# Side-chain changes in a nanobody designed against the antitoxin HicB

The target was the antitoxin HicB from an unclassified Planctomycetota bacterium, and the sequence used may represent a single domain of the protein. The site addressed by the binder, a nanobody (VHH), was mostly helical, with adjoining loops, and presented a mixture of nonpolar, polar and charged side chains.

Target sequence: MRIDVPEDIVVRAQANAAELRIALAVQLYADNRIDHTDACRLAGLNSTEMNRELVTRALSIQQYPPPTARAQSA

Starting nanobody sequence: QVQLVESGGGVVQPGRSLRLSCAASGSIRRIHLMGWYRQAPGKQRELVASILPIINKINYADSVKGRFTISRDNSKNTMYLQMNSLKPEDTAVYYCYALVTLKDSSPIDDLKDYWGQGTQVTVSS

This is the structural model for those sequences.
């Protein structure tokens, strides 16, 4: 399976194929669509690297959440 | 500044159970992941199980699913691995692993990993 990404979007995101694979793996794993082993294979990371990436992305979201995803109660 | 201390290893017969513990101590702001790795002689260290509390995930290696259970004490920085139906293939040194942020780190989200010294598990008749 191949995924074509519009070139203008790739340029604006300043992303490469490896970074896109990691982002895809993280999202599918977080959504319970794939397990940890599949996430490692998709991202091209070993288990320790994958775990660090998962934690790093979770910390980034908690510290600087997107405005629409942020819960603002009390 | 952080120490991980494993305990509970030993020699057991096939089909028996062991429970490993890992206590984390030191200047910990938050534990973001705790896990168990194992290394058999002549093999690479492999992930056995992990807990990622921030995203509410638990992972197991395929070879241990249904036999091992990882858990953690909510009131302590302690993790457990209940190992049931042990097989000779489970023989290895088991290492505790953690990803943490430290109380006085700069930047505050600086993520550090730590390893325990390991505990031997031997499954033999």
């Amino acid at each position: 399976m191949r995924i074509d990404v519009p070139e203008d979007i790739v340029v604006r995101a300043q992303a490469n194929a490896a970074e896109l694979r990691i982002a895809l793996a993280v999202q599918l794993y977080a959504d319970n669509r794939i397990d940890h082993t599949d996430a490692c294979r998709l991202a091209g990371l070993n288990s320790t690297e994958m775990n660090r990436e998962l934690v790093t992305r979770a910390l980034s979201i908690q510290q600087y959440p997107p405005p629409t995803a942020r819960a603002q109660s009390a | 500044q952080v120490q991980l201390v494993e305990s509970g290893g030993g020699v057991v017969q096939p089909g028996r159970s062991l429970r490993l513990s890992c206590a984390a101590s030191g200047s910990i702001r938050r534990i973001h992941l705790m896990g168990w790795y194992r290394q058999a002689p002549g093999k690479q260290r492999e992930l056995v199980a992990s807990i990622l509390p921030i995203i509410n995930k638990i992972n197991y290696a395929d070879s241990v699913k249904g036999r091992f259970t990882i858990s953690r004490d909510n009131s302590k920085n302690t993790m457990y691995l209940q190992m049931n139906s042990l097989k000779p293939e489970d023989t290895a040194v088991y290492y505790c692993y953690a990803l943490v942020t430290l109380k006085d780190s700069s930047p505050i989200d600086d993520l550090k990993d730590y390893w325990g010294q390991g505990t031997q598990v031997t499954v033999s008749s």

Residues were numbered sequentially along each chain, not by an antibody numbering scheme. All structures and binding outcomes described here came from computation, and none was measured experimentally.

In the starting model, binder residues H32 and L33 (CDR1), L52 and I54 (CDR2), and L99 and L111 (CDR3) lay along the helical stretch from target N51 to Q62. Binder D113 formed a salt bridge with target R52, while binder K57 and N59 met a second patch around target Y29. Each new design was made by mutating the best design so far and was then compared with it.

(1) The D109L variant of the binder was predicted to keep its affinity. In CDR3, D109 had only grazed target L59 and Q63. The leucine rested against target L59, which also gained a contact with binder I54. Although a nonpolar side chain seems the better partner for that residue, these contacts brought no evident benefit, and the starting design was retained.

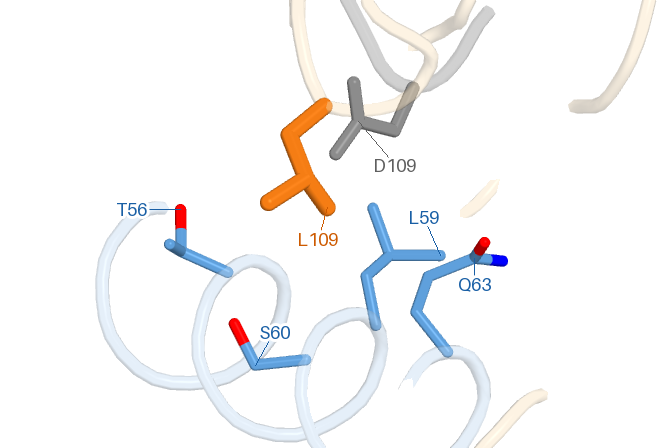
Close-up of D109L, with the old side chain in gray, the new one in orange, and target T56, L59, S60 and Q63 in blue. Dashes in these pictures mark polar contacts in a single prediction; the text follows the consensus of the predictions, so the two can differ.

(2) In terms of predicted binding, D109Y/L111F was an improvement over the starting design. Unlike the aspartate, Y109 lay against target T56 and L59. Nearby in CDR3, L111 had contacted target V55 and made a backbone hydrogen bond to target R52, whereas F111 spread across target R52, V55 and L59 without that bond. Binder I54 again reached target L59. The rings probably covered the nonpolar helix face more fully, although their separate contributions could not be resolved. Both mutations were carried forward.

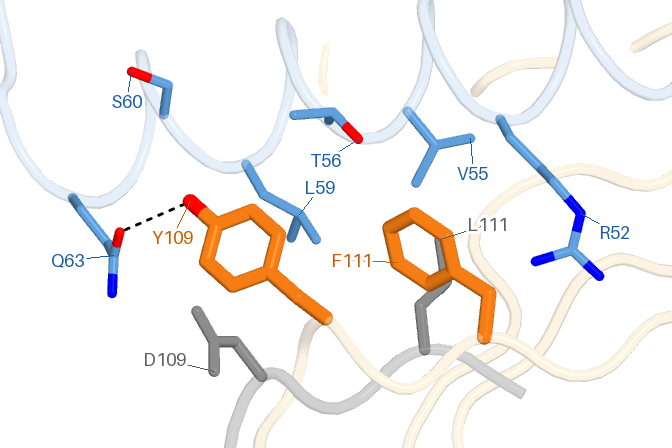
Close-up of D109Y/L111F with target R52, V55, T56 and L59.

(3) Bearing the H32Y/F111L mutations, the binder was predicted to bind far less strongly than design 2. H32 had contacted target V55 and L59, and F111 had covered the same pair along with target R52. The variant could not be placed reliably on the target, so its contacts were unknown and the loss could not be assigned to either mutation. Neither was kept.

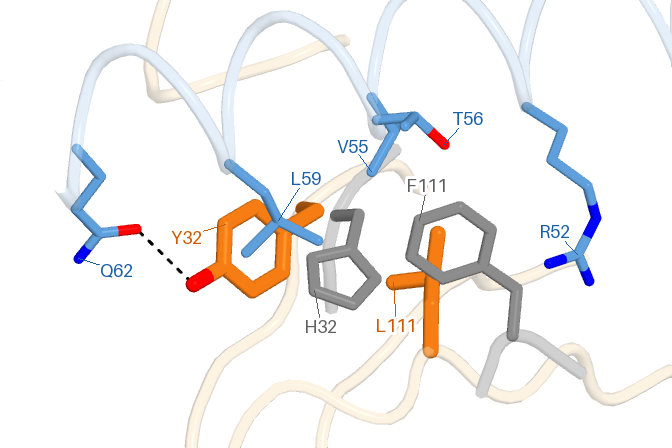
Close-up of H32Y/F111L with target R52, V55, L59 and Q62.

(4) For Y97S, the computed result was a large setback. Y97, at the base of CDR3, had rested on target T48, and the serine variant gave no dependable model of the complex. Serine retains a hydroxyl but lacks the ring and its reach, so it may have left a gap at the interface or supported the loop less well. Design 2 remained the best design so far.

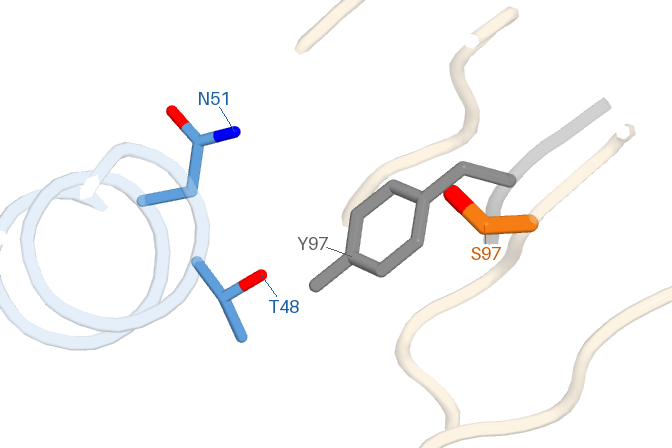
Close-up of Y97S with target T48 and N51.

(5) The L99R variant lost much of its predicted affinity. In CDR3, L99 had nestled among target N51, R52 and V55, and with arginine there the binding geometry became uncertain. A long, positively charged side chain would plausibly be hard to accommodate beside the nonpolar V55 and the like-charged R52 of the target. The mutation was discarded.

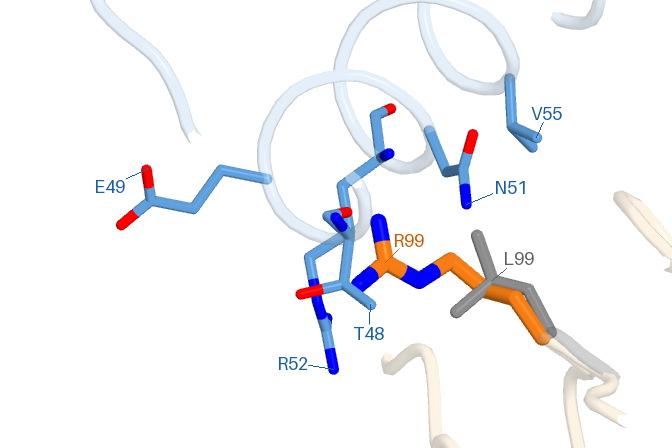
Close-up of L99R, superimposed on the earlier design's pose, with target T48, N51, R52 and V55.

(6) In modelled binding, R30K/I54Q was a long step backward from the best design so far. R30 in CDR1 had made only marginal contact with target L59 in design 2, whereas I54 in CDR2 had lain against target A58, L59 and Q62. No trustworthy arrangement emerged for the variant. Placing a polar amide on a largely nonpolar patch seemed the likelier cause, but neither mutation was tested alone, and both were dropped.

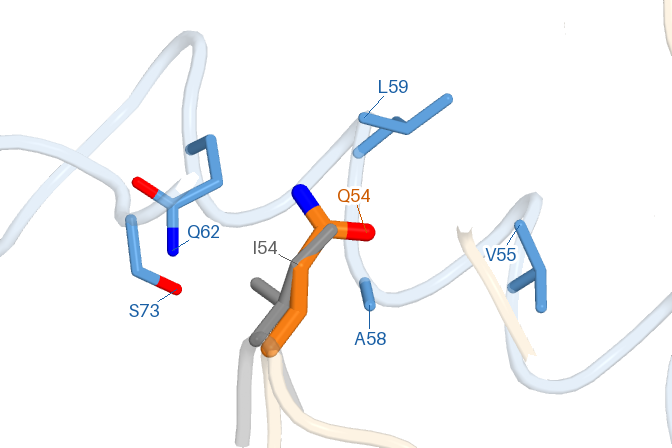
Close-up of I54Q with target V55, A58, L59 and Q62.

(7) With Y109G/F111A, the binder was expected to hold the target much more weakly. The two aromatic residues had together covered target R52, V55, T56 and L59, and without them the binder had no well-defined position. Truncation presumably removed much of this nonpolar contact, and glycine may also have loosened CDR3. Design 2 was retained.

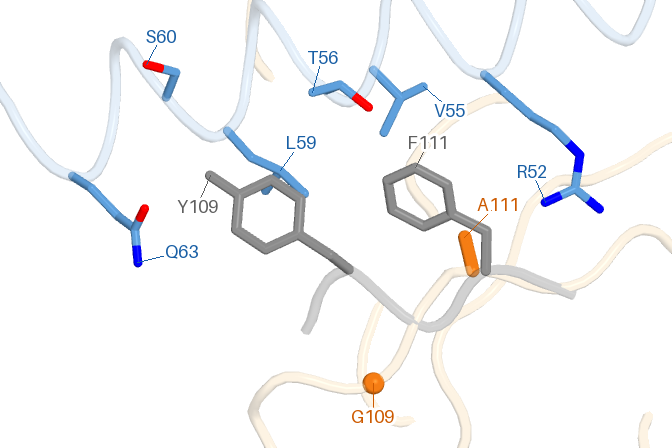
Close-up of Y109G/F111A, overlaid on the earlier design's pose, with target R52, V55, T56 and L59.

(8) The prediction for F111V was a setback. Where phenylalanine had spanned target R52, V55 and L59, valine contacted V55 and made a backbone hydrogen bond to R52. Binder Y109 also lost its contacts with target T56 and L59, as did binder I55 with target A58. In the framework, a hydrogen bond from Y37 to target T48 and a contact from L47 to target S47 appeared but did not compensate. This single mutation suggested that the ring at position 111 both reached target L59 and helped to seat Y109. F111 was kept.

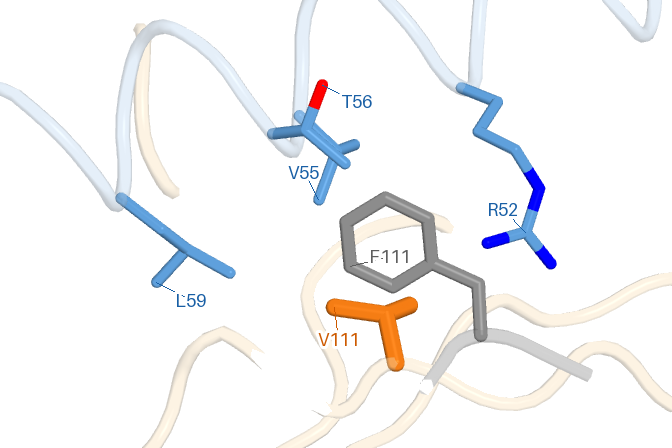
Close-up of F111V with target R52, V55, T56 and L59.

(9) The Y97S/F111Y variant was predicted to lose affinity. Y97 had contacted target T48, and F111 target R52, V55 and L59, but the new complex was too uncertain for its contacts to be read. Since Y97S alone had been strongly unfavorable, it could account for the loss, and the effect of tyrosine at position 111 remained unresolved. Neither mutation was adopted.

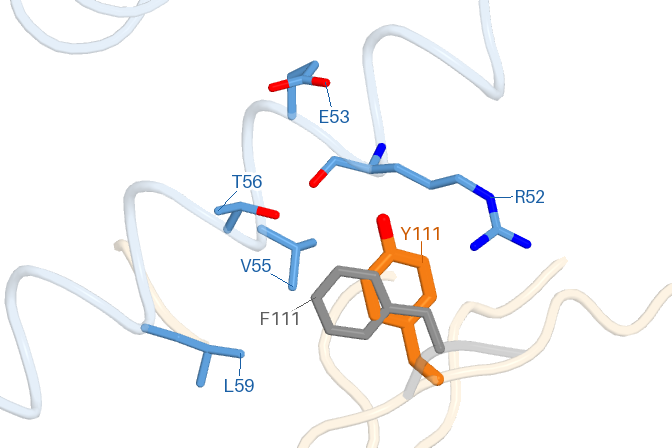
Close-up of F111Y, placed on the earlier design's pose, with target R52, E53, V55 and L59.

(10) In computed binding, L33Y/N59F was a step backward from the best design so far. In CDR1, L33 had touched target N51 and V55, whereas Y33 contacted and hydrogen-bonded to N51 alone. In CDR2, N59 had lain against target Y29 and hydrogen-bonded to the backbone of target H36, and F59 simply rested on H36. Binder Y109 gained a hydrogen bond to the backbone of target S60. Losing the asparagine's interactions may have outweighed the new bonds, though the tyrosine could also have carried a cost. Design 2 was again retained.

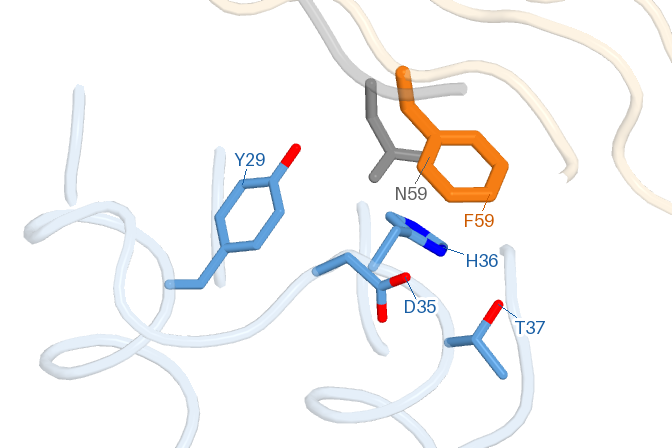
Close-up of N59F with target Y29, D35, H36 and T37.

(11) Carrying Y109M/F111L, the binder was predicted to bind less strongly. Y109 had covered target T56 and L59, and F111 target R52, V55 and L59, but the replacements could not be located with confidence. Both were still nonpolar, which suggested that hydrophobicity alone was insufficient and that a broad, flat ring mattered at one or both positions. The aromatic pair stayed.

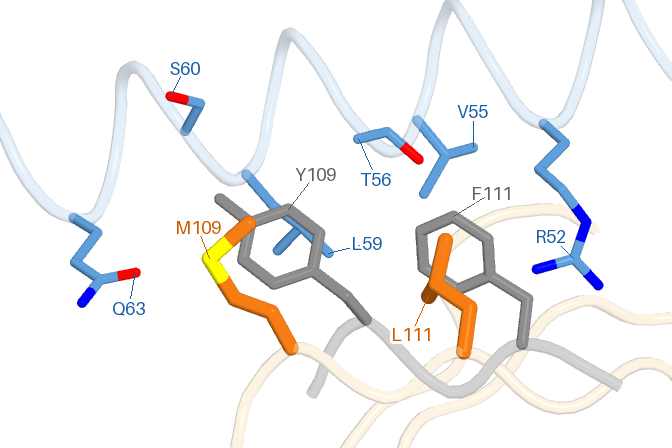
Close-up of Y109M/F111L with target R52, V55, T56 and L59.

(12) H32Y on its own amounted to a large predicted setback. The histidine had sat against target V55 and L59, and the variant yielded no credible bound structure. This mutation was therefore enough to produce a loss like that in design 3. The larger ring may not have fitted where binder F111 contacted the same target residues. H32 was retained.

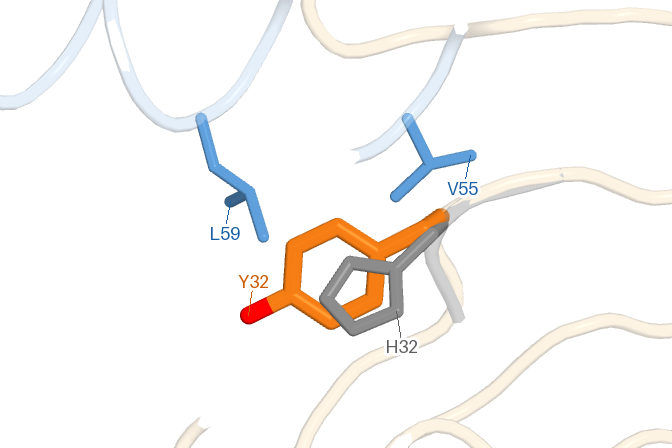
Close-up of H32Y, superimposed on the earlier design's pose, with target V55 and L59.

(13) The L33F variant gained predicted affinity. L33 had contacted target N51 and V55, whereas F33 contacted only N51 in this model, and binder L52 lost its contact with target L54. The contacts therefore did not explain the gain, although the ring may have filled the space beside target N51 better. Because an aromatic residue was accepted here, the loss in design 10 more likely arose from N59F or the tyrosine hydroxyl. L33F joined D109Y/L111F in the best design so far.

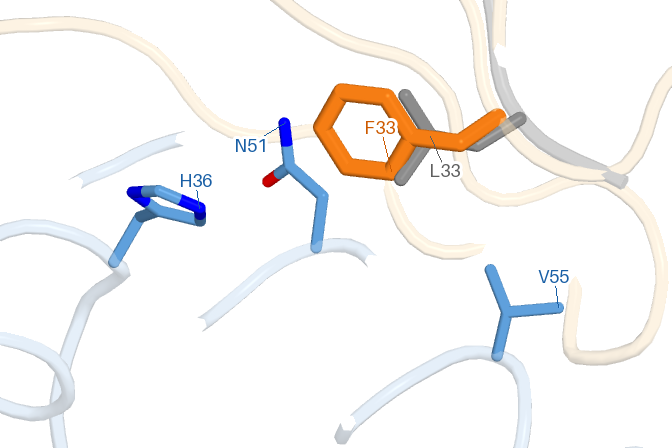
Close-up of L33F with target H36, N51 and V55.

(14) In terms of modelled binding, K57L was an improvement over design 13. In CDR2, K57 had lain along target Y29 and hydrogen-bonded to target N32. Leucine contacted target Y29 and A30, while N32 found new hydrogen-bond partners in binder N59 and the backbone of binder I58. Binder L52 shifted from target V55 to L54, and binder I54 lost contact with target L59. A compact nonpolar side chain appeared to suit this patch, with its neighbors supplying the polar interactions. K57L was carried forward.

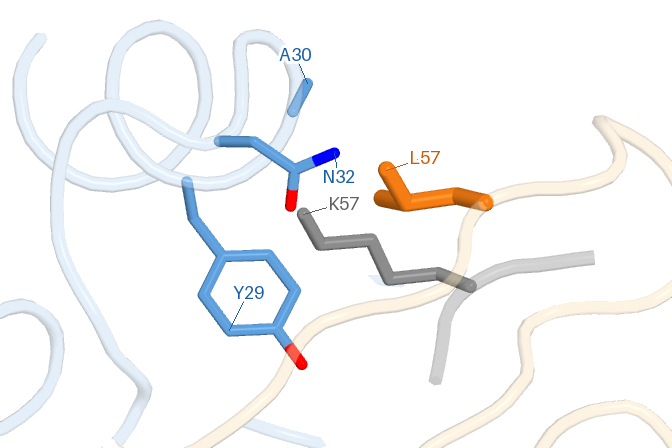
Close-up of K57L with target Y29, A30 and N32.

(15) Bearing the L52I mutation, the binder was predicted to bind with about the same strength. L52 in CDR2 had rested against target L54, whereas isoleucine only brushed target L54 and A58, and binder I54 lost its contact with A58. These contacts apparently contributed little, at least as judged by so conservative an exchange. Design 14 remained the best design so far.

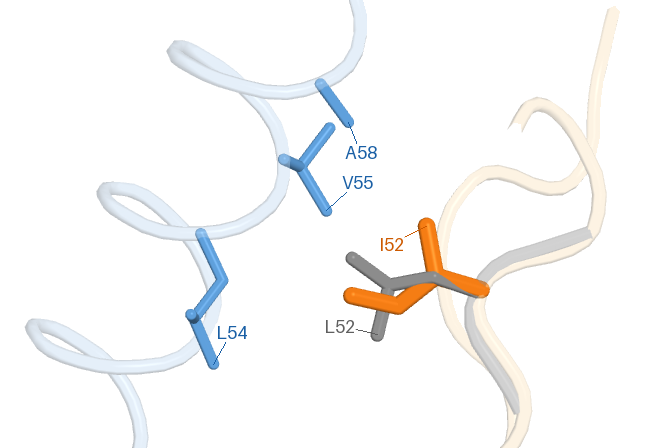
Close-up of L52I with target L54, V55 and A58.

(16) The computed outcome for L57R was a large setback. Leucine had contacted target Y29 and A30. Arginine lay against target Y29 and N32, hydrogen-bonding to N32 and to the backbones of target Y29 and I34. Elsewhere, binder L52 reached target V55, binder I55 reached target A30, and binder N59 bonded to the backbone of target H36. However, binder F33 lost the contact with target V55 that it made in design 14, and the hydrogen bonds from binder S50 to target Y29 and from the binder I58 backbone to target N32 disappeared. As lysine had also fared worse than leucine, the cost of partly burying a charge here may have exceeded the value of the new bonds. L57 was kept.

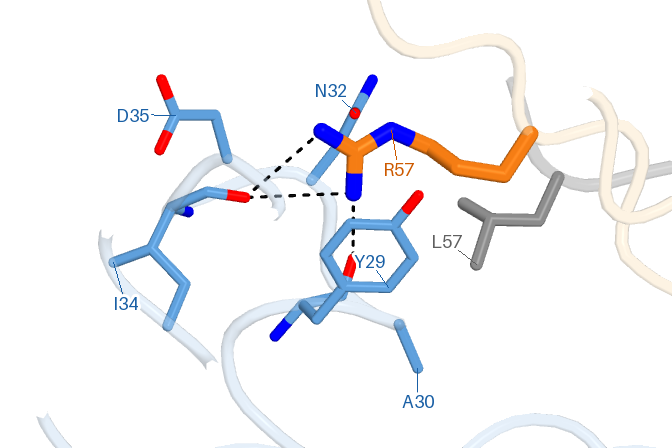
Close-up of L57R with target Y29, A30, N32 and I34.

The best design overall was design 14, which carried L33F/K57L/D109Y/L111F. It was predicted to bind far better than the starting nanobody, and its interface was modelled with confidence.

Final nanobody sequence: QVQLVESGGGVVQPGRSLRLSCAASGSIRRIHFMGWYRQAPGKQRELVASILPIINLINYADSVKGRFTISRDNSKNTMYLQMNSLKPEDTAVYYCYALVTLKDSSPIYDFKDYWGQGTQVTVSS

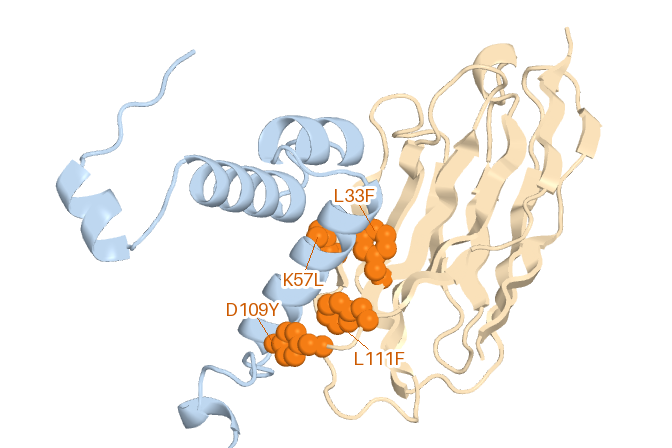
The whole final complex, with the target in pale blue, the binder in pale orange, and the side chains that differ from the start as orange spheres.

Taken together, the predictions favored broad nonpolar coverage of the target helix bearing N51, R52, V55 and L59. On the binder, this meant phenylalanine at positions 33 and 111, each supported by a single mutation, and tyrosine at 109, which was only introduced together with F111. In the final model, Y109 also extended to the target loop at Y64, P65 and P66. The predictions further favored keeping binder H32, Y97 and L99, and probably I54. At the patch around target Y29 and A30, they preferred leucine at binder position 57, with hydrogen bonds supplied by binder S50, N59 and the I58 backbone. The salt bridge from binder D113 to target R52 was present in both the starting and final models, but its importance was not tested.

The changes they disfavored were a positive charge at binder position 57 or 99, a small side chain in place of the ring at 97 or 111, and joint replacement of the aromatic pair at 109 and 111 with nonaromatic residues. Added bulk was not helpful everywhere, as H32Y showed, and new hydrogen bonds did not by themselves signal stronger predicted binding.